# Nanobody mutations against a Chloroflexota HicB family antitoxin

The target is a type II toxin-antitoxin system HicB family antitoxin from Chloroflexota.

Target sequence: MAIYTVVLVPDRDKGGYSVSVPALPGLLTQGDTREEALDAACEAIAFHLECLAEEGTPIPSDDSVVGDPAGVGVLIELIEVPST

Starting nanobody binder, numbered sequentially along the chain: EVQLVESGGGLVEAGGSLRLSCVASGLTISKYYMAWFRQVPGQEREFVSHIIGKGPSAYYADSVKGRFTISRDNAKNAMYLQMNELKPDDTAVYYCAAGKYVYYNILDPENYDFWGQGTQVTVSS

Predicted structure:
């Protein structure tokens, strides 16, 4: 199990959230609710870590410093994901 | 040899639906980042949708969210794009793409290693 910081940015036009992962830049996902966005992030991170392991690339640790939210409705969450 | 083969394109009236298929050989789609892109002649390829991980989670460009649904069938080694409420602006060649690594921008076509030949979608008004 590994823990990653995720940043949920609300989509004010279409609802829901876009999710980014500071330790894994370029990984983007989305969900229609907070819970769906977190589930999608967990799935996306787990897949990403699996790809890294298959290539023998070191798995990045989550060294993110959690600061104040950058904007209205932005959520900063810690999620636990399976690791291989 | 890796091959991605798109099918299902065609001519459809505005408001109509099409379902695109991408069948892969030489790679296992559940181990790749799989995406649809589209291109109008003279323009850069535009991201349409990406299917995330091994499950049903997906990411859509704003222009298609709510109208298009990406899916896959791992047993058939195939990915699909259900396109509903089609608009003339959806007219393009649609490409299936696969990438192995975390290239750090799933929206950037340069991060995908394998591409199909494309299938034409034409939406008439």
């Amino acid at each position: 199990m590994a823990i990653y910081t995720v940043v949920l940015v609300p989509d004010r036009d279409k609802g829901g959230y876009s999710v980014s992962v500071p330790a894994l830049p370029g990984l983007l996902t989305q969900g229609d609710t907070r819970e769906e966005a977190l589930d999608a992030a967990c799935e996306a991170i787990a897949f990403h870590l699996e790809c890294l392991a298959e290539e023998g690339t070191p798995i990045p640790s989550d060294d993110s410093v959690v600061g104040d939210p950058a904007g209205v409705g932005v959520l900063i969450e810690l999620i636990e994901v399976p690791s291989t | 040899e890796v091959q991605l083969v798109e099918s299902g394109g065609g001519l459809v009236e505005a408001g109509g639906s099409l379902r695109l298929s991408c069948v892969a050989s030489g790679l296992t789609i559940s181990k790749y980042y799989m995406a649809w892109f589209r291109q109008v002649p003279g323009q850069e390829r535009e991201f349409v949708s990406h299917i995330i991980g091994k499950g049903p989670s997906a990411y859509y460009a704003d222009s298609v969210k709510g109208r298009f649904t990406i899916s896959r069938d791992n047993a058939k080694n195939a990915m699909y794009l259900q396109m509903n409420e089609l608009k003339p602006d959806d007219t393009a060649v649609y490409y299936c793409a696969a990438g192995k690594y975390v290239y750090y921008n799933i929206l950037d076509p340069e991060n995908y290693d394998f591409w199909g030949q494309g299938t034409q979608v034409t939406v008439s008004s």

All structures and binding outcomes here are computed predictions, not measurements.

## Trial 1: G53->Q + K54->G

Judged against the starting design, G53->Q + K54->G confers greatly diminished predicted binding. In the starting binder's CDR2, G53 lies at the edge of target E43 and F47, while K54 rests against F47 and forms a salt bridge with target E50. The variant cannot be placed reliably. Crowding by glutamine or loss of the lysine could be responsible, and the starting sequence remains the working design.

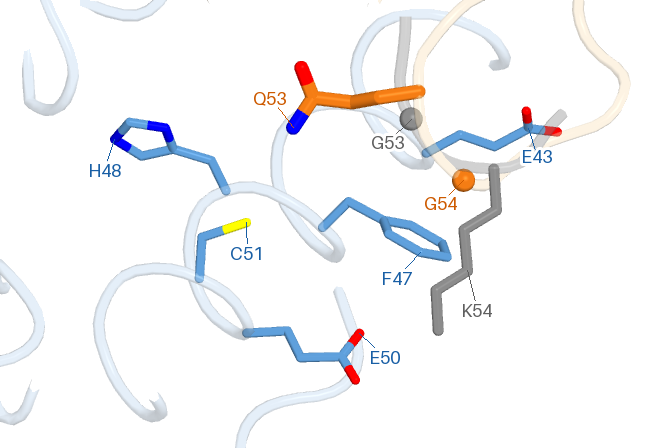
G53->Q + K54->G near target E43, F47 and E50, with old side chains in gray, new ones in orange and target residues in blue. The close-ups each come from a single predicted structure, whose polar contacts are dashed; only those that persist from model to model count as bonds in the text.

## Trial 2: Y101->R + Y104->G + I106->L + L107->N

For Y101->R + Y104->G + I106->L + L107->N, the likely result is essentially no change in binding. In CDR3, R101 still lies against target E55 but lacks the tyrosine's hydrogen bond. G104, like Y104, only grazes the target loop at P25 and G26. L106 trades contact with target L28 for L27 and makes a backbone hydrogen bond with G26, while N107 largely gives up the leucine's contact with L28. Gains and losses may cancel, and the set is not kept.

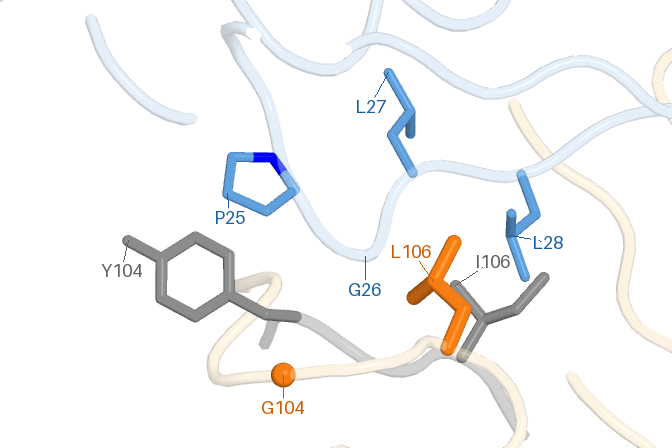
I106->L and Y104->G beside target P25, G26, L27 and L28.

## Trial 3: Y59->S

The Y59->S variant is predicted to associate with the target less readily than the working design. The CDR2 tyrosine lies across target L28, T29 and Q30, where a loop runs into a strand. The model finds no dependable arrangement for the variant, but serine is presumably too small to cover this surface. Y59 stays.

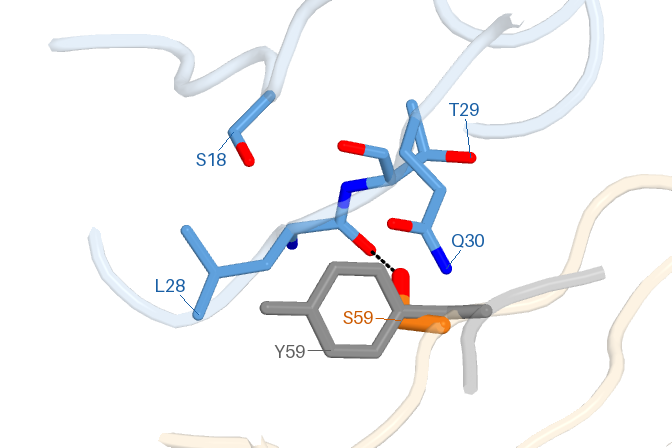
Y59->S with target S18, L28, T29 and Q30.

## Trial 4: Y59->R

Modeling suggests that Y59->R loosens binding relative to the working design. Arginine offers length, but it puts a flexible, charged chain where a ring covered the uncharged target L28, T29 and Q30. The variant's position is again uncertain. Together with the serine result, this suggests that the site prefers a broad aromatic face, and Y59 is retained.

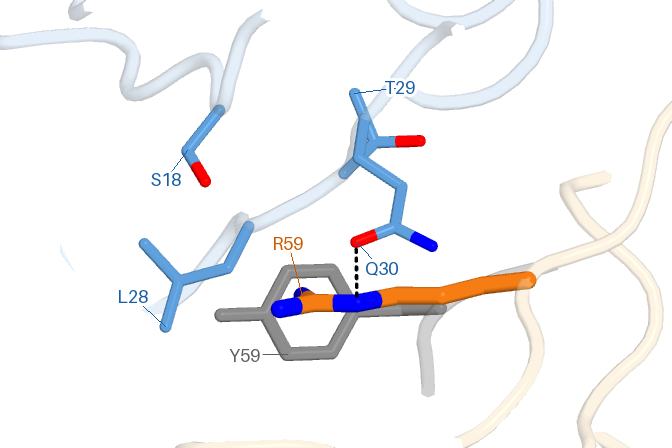
Y59->R with target S18, L28, T29 and Q30.

## Trial 5: V102->L

Per the model, binding after V102->L moves upward from that of the working design. The CDR3 valine makes no consistent contact, whereas leucine reaches both target L27 in the loop and H48 on the helix. Binder H50 also gains a hydrogen bond to the backbone of target L28. Leucine is longer by one carbon and branches farther from the backbone, which probably lets it fill space that valine leaves open. The variant becomes the working design.

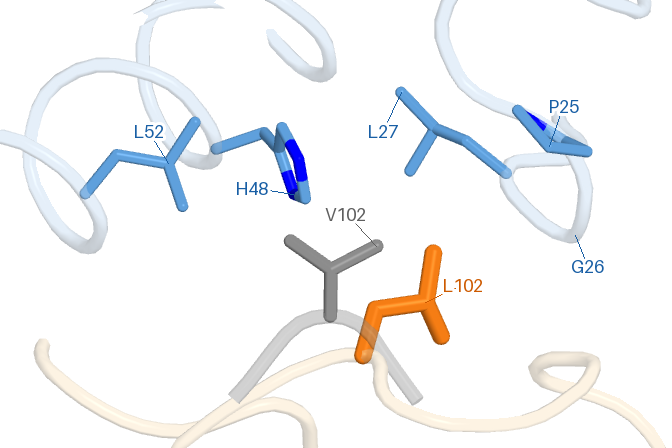
V102->L among target P25, G26, L27, H48 and L52.

## Trial 6: G55->K + Y104->G + L107->N + D108->N

With G55->K + Y104->G + L107->N + D108->N in place, the binder is predicted to outbind the working design. In CDR2, K55 preserves the glycine's backbone hydrogen bond to target E43 and adds side-chain contact with that residue. In CDR3, position 104 remains peripheral, N107 only brushes the target L28 that leucine lay against, and position 108 has no regular partner before or after.

Adding a lysine and removing an aspartate makes the binder more positive, which may suit the acidic target helix. The trial does not separate the contributions, and all four mutations are carried forward.

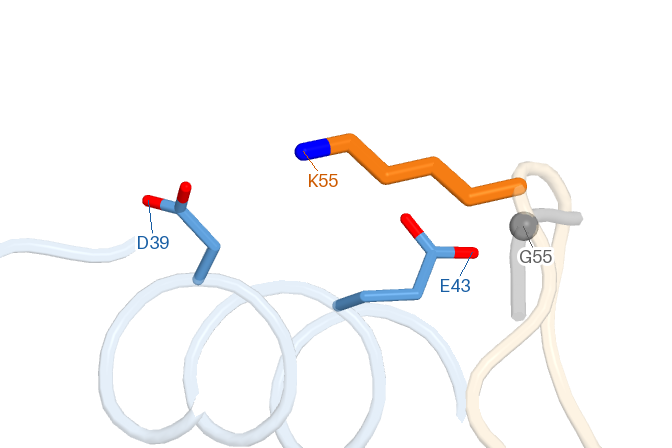
G55->K beside target D39 and E43.

## Trial 7: Y33->A + Y101->I

Compared with the working design, Y33->A + Y101->I confers much weaker predicted binding. Y33 in CDR1 lies against target F47 and C51 and hydrogen-bonds to H48, and alanine retains only the F47 contact. In CDR3, I101 loses the tyrosine's contacts with target C51 and E55 and instead forms a backbone hydrogen bond to H48. Binder L102 shifts from target G26 and L27 toward C51, L52 and E55. Removing both rings appears to disturb how CDR3 sits on the helix, and the pair is dropped.

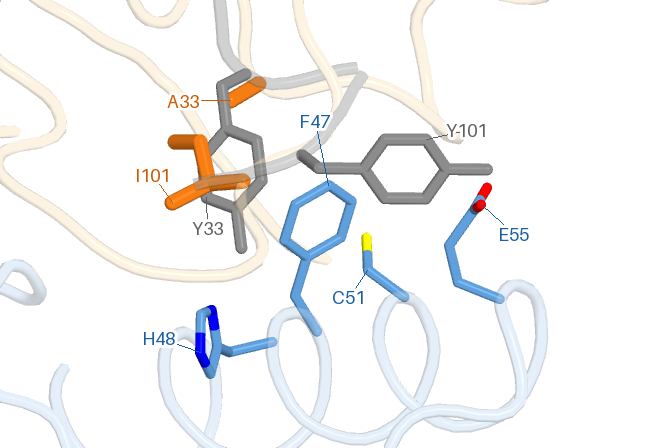
Y101->I and Y33->A along target F47, H48, C51 and E55.

## Trial 8: I52->T + G53->R

For I52->T + G53->R, the prediction is far worse binding than the working design's. Binder I52 makes hydrophobic contact with target A44 and F47, and G53 sits at the margin of E43 and F47. No trustworthy complex emerges for the variant. Threonine is smaller and more polar than isoleucine, and arginine may not fit where glycine does. Crowding at position 53 would also fit trial 1, although neither trial isolates it. Both mutations are discarded.

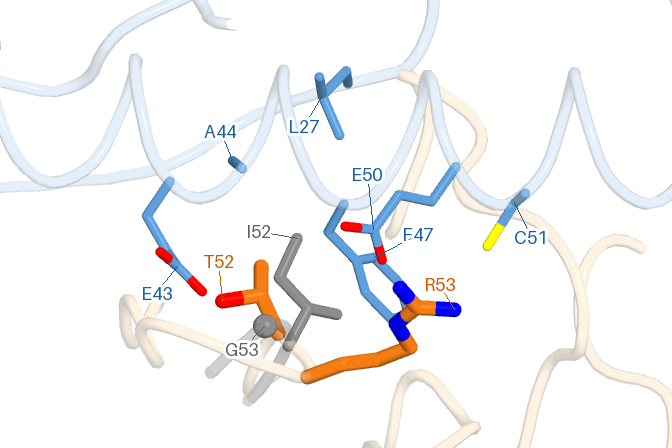
I52->T + G53->R laid onto the earlier design's pose, near target E43, A44 and F47.

## Trial 9: N111->A

The N111->A variant is expected to bind less readily than the working design. Neither residue at this CDR3 position has a lasting contact with the target, although binder S57 loses its hydrogen bond to target T29. The contacts offer no direct explanation. Asparagine may help shape CDR3, and it is kept.

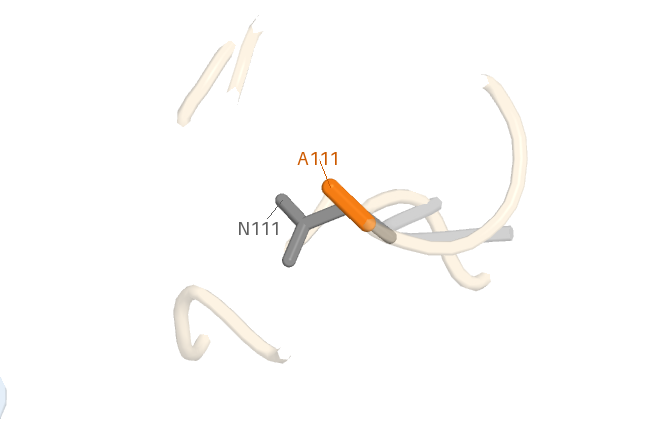
N111->A, with no target residue close enough to be drawn.

## Trial 10: K55->G + K100->R

The modeled complex suggests that K55->G + K100->R weakens binding relative to the working design. In CDR3, R100 reproduces the lysine's salt bridge with target E54. G55 keeps its backbone hydrogen bond to target E43 but has no side chain to lay against it, and binder K54 loses its own backbone bond to E43. The losses point toward position 55, though a cost from R100 cannot be excluded. Both lysines stay.

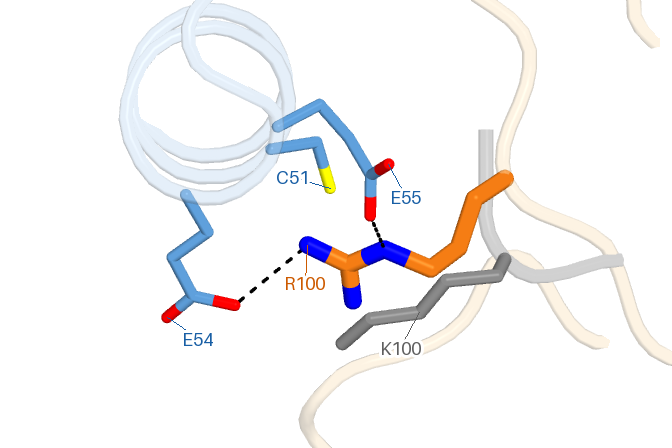
K100->R near target C51, E54 and E55.

## Trial 11: K55->L + S57->A

After K55->L + S57->A, computed binding falls far below that of the working design. Binder K55 engages target E43, while S57 hydrogen-bonds to target T29 and touches A40 and E43. The variant has no reliable placement. Leucine removes a positive charge beside an acidic patch, and alanine removes a hydroxyl and some bulk. Either could matter, and neither is adopted.

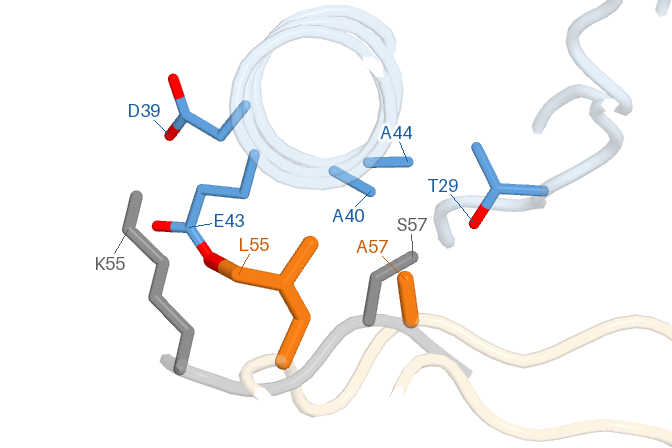
S57->A and K55->L with target T29, D39, A40, E43 and A44.

## Trial 12: Y59->I + L102->I

With Y59->I + L102->I in place, the binder is predicted to underperform the working design by a wide margin. Binder Y59 covers target L28 through Q30, and L102 contacts target G26, L27 and H48. The model cannot settle on a complex for the variant. Isoleucine branches next to the backbone and may match neither tyrosine's flat face nor leucine's reach, so hydrophobicity alone seems insufficient. The working design is unchanged.

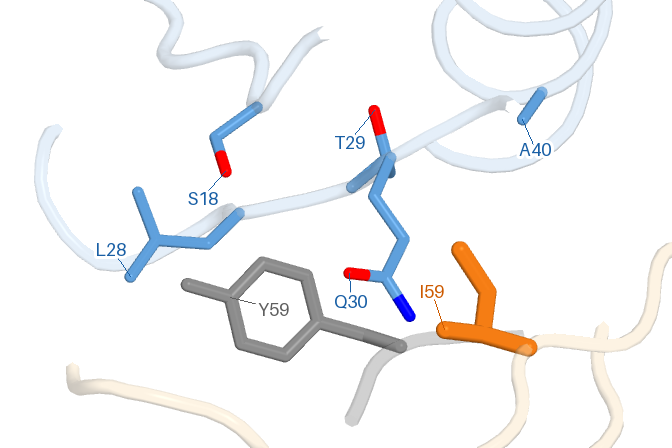
Y59->I with target S18, L28, T29, Q30 and A40.

## Trial 13: Y32->I + K54->R + Y101->T + L102->V

Judged against the working design, Y32->I + K54->R + Y101->T + L102->V confers sharply diminished predicted binding. Beforehand, binder Y32 in CDR1 grazes target F47, K54 makes a backbone hydrogen bond to E43, Y101 lies against C51 and E55, and L102 bridges the target loop and helix. The new contacts cannot be established with confidence. L102->V reverses the gain of trial 5 and plausibly contributes, but the other effects are unresolved. None is kept.

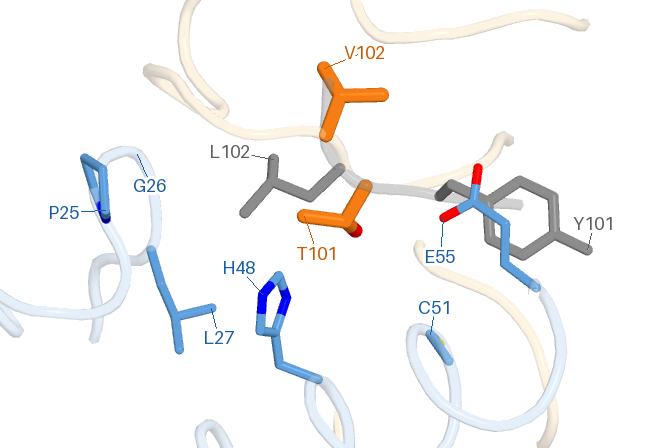
Y101->T and L102->V laid onto the earlier design's pose, near target G26, L27, H48, C51 and E55.

## Trial 14: K55->G + L102->V + N105->F + N107->I

The likely outcome of K55->G + L102->V + N105->F + N107->I is worse binding than the working design's. G55 retains only slight contact with target E43, and V102 leaves target G26 and L27 and scarcely reaches H48. In CDR3, F105 sits more closely against target G26 than asparagine did, while position 107 still only skims L28. Binder K54 and S57 also lose their hydrogen bonds to target E43 and T29, respectively. The added hydrophobic side chains apparently do not offset the losses, and the set is dropped.

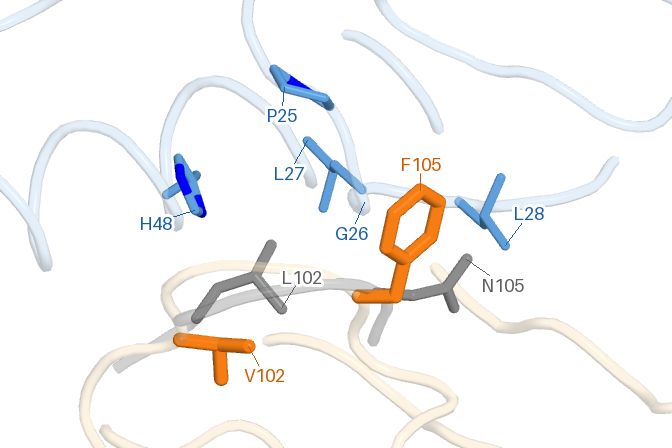
L102->V and N105->F near target P25, G26, L27, L28 and H48.

## Trial 15: M34->L + S57->V

The M34->L + S57->V variant is predicted to associate more readily than the working design. Position 34 in CDR1 has no persistent target contact with either side chain. V57 gives up the serine's hydrogen bond to target T29 but stays against A40 and E43, and framework K65 gains a salt bridge with target D32.

The hydroxyl at position 57 therefore seems dispensable, and valine may fit the nonpolar surface at target A40 better. An indirect effect of L34 is also possible. Both mutations enter the working design.

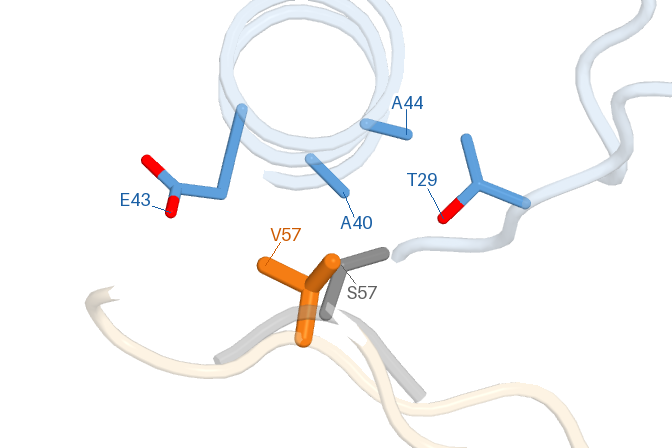
S57->V with target T29, A40, E43 and A44.

## Trial 16: Y101->R

The modeled complex suggests that Y101->R leaves binding about level with the working design. Arginine stays against target E55 and adds a salt bridge to it, but loses the tyrosine's contact with C51. The salt bridge between binder K65 and target D32 also disappears. Charge pairing seems to substitute for ring contact without a net gain, so Y101 stays.

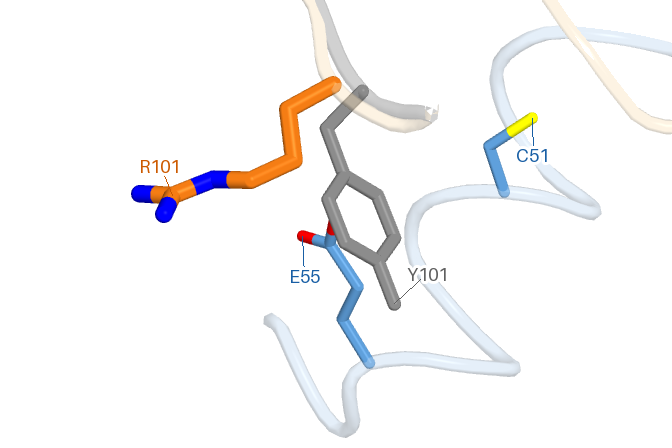
Y101->R beside target C51 and E55.

## Trial 17: N107->L

Per the model, N107->L moves binding downward from that of the working design. Leucine restores close contact with target L28, and binder N105 settles against target G26, but the bridge from binder K65 to target D32 is lost. That bridge also disappears in trial 16 without a net penalty, so the contacts do not readily explain the decline. Asparagine may better support the CDR3 conformation, and it is retained.

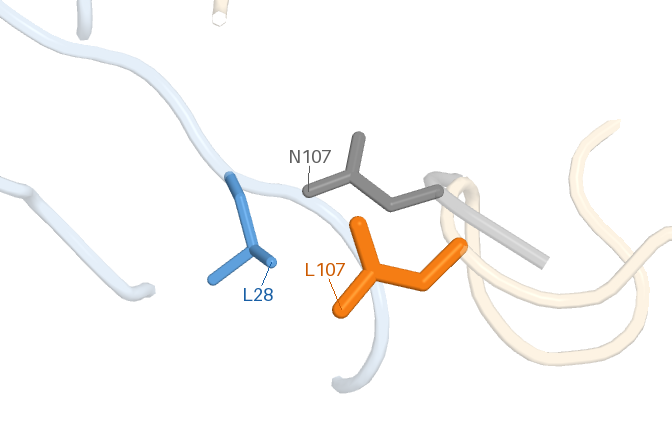
N107->L beside target L28.

## Trial 18: K55->R

With K55->R in place, the binder is expected to roughly match the working design. Arginine preserves the lysine's backbone hydrogen bond and side-chain contact with target E43, and adds salt bridges to D39 and E43. Such pairs may yield little when they must compete with water. Either long, basic side chain appears adequate, and K55 stays.

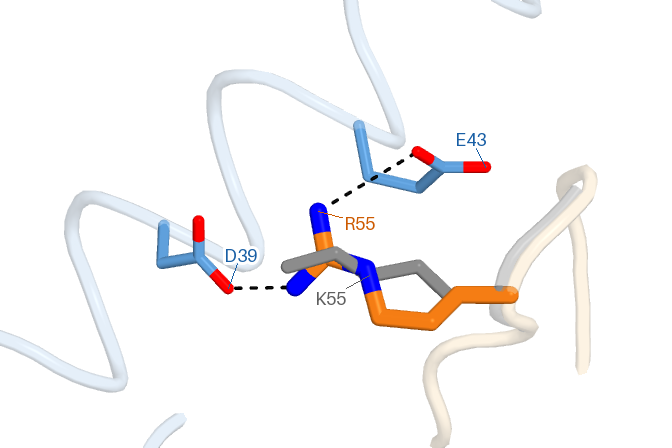
K55->R beside target D39 and E43.

## The final design

The best design is the one from trial 15, carrying M34->L + G55->K + S57->V + V102->L + Y104->G + L107->N + D108->N. Its interface is modeled with confidence, and its predicted binding is far better than that of the starting design.

Final sequence: EVQLVESGGGLVEAGGSLRLSCVASGLTISKYYLAWFRQVPGQEREFVSHIIGKKPVAYYADSVKGRFTISRDNAKNAMYLQMNELKPDDTAVYYCAAGKYLYGNINNPENYDFWGQGTQVTVSS

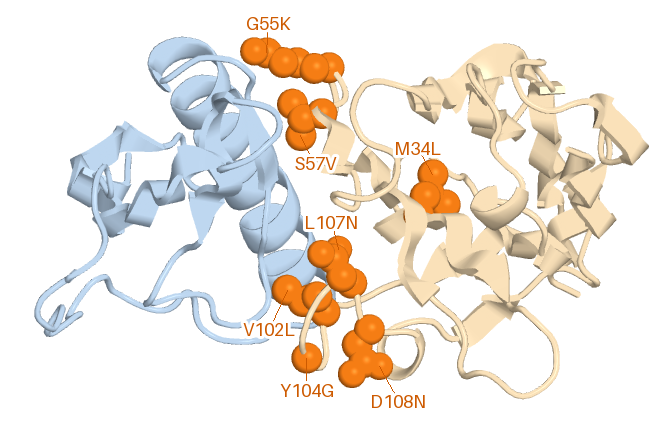
The whole final complex, with the target in pale blue, the binder in pale orange and side chains that differ from the start as orange spheres.

## What the predictions favor

Along the target helix, the predictions favor nonpolar and aromatic contact flanked by positive charge. Binder Y33 and I52 cover target F47, with Y33 also bonding to H48, and V57 lies against target A40. Binder K54 and K100 pair with target E50 and E54, respectively. Position 55 accepts lysine or arginine beside target E43, and position 101 accepts tyrosine or arginine beside target E55.

At the neighboring target loop and strand, shape appears to matter most. The predictions favor leucine at binder position 102, reaching target L27 and H48, and tyrosine at 59, across target L28 through Q30. Binder H50, Y60 and I106 add hydrogen bonds involving backbone atoms, and framework K65 reaches target D32.

Changes to avoid in the binder include serine or arginine at 59, valine at 102, leucine at 107 and alanine at 111. Enlarging G53, shrinking Y33 or I52, and removing the charge at 54 or 55 also look unfavorable, though these occur only in combination with other mutations. An extra salt bridge or hydrophobic contact does not by itself ensure better predicted binding.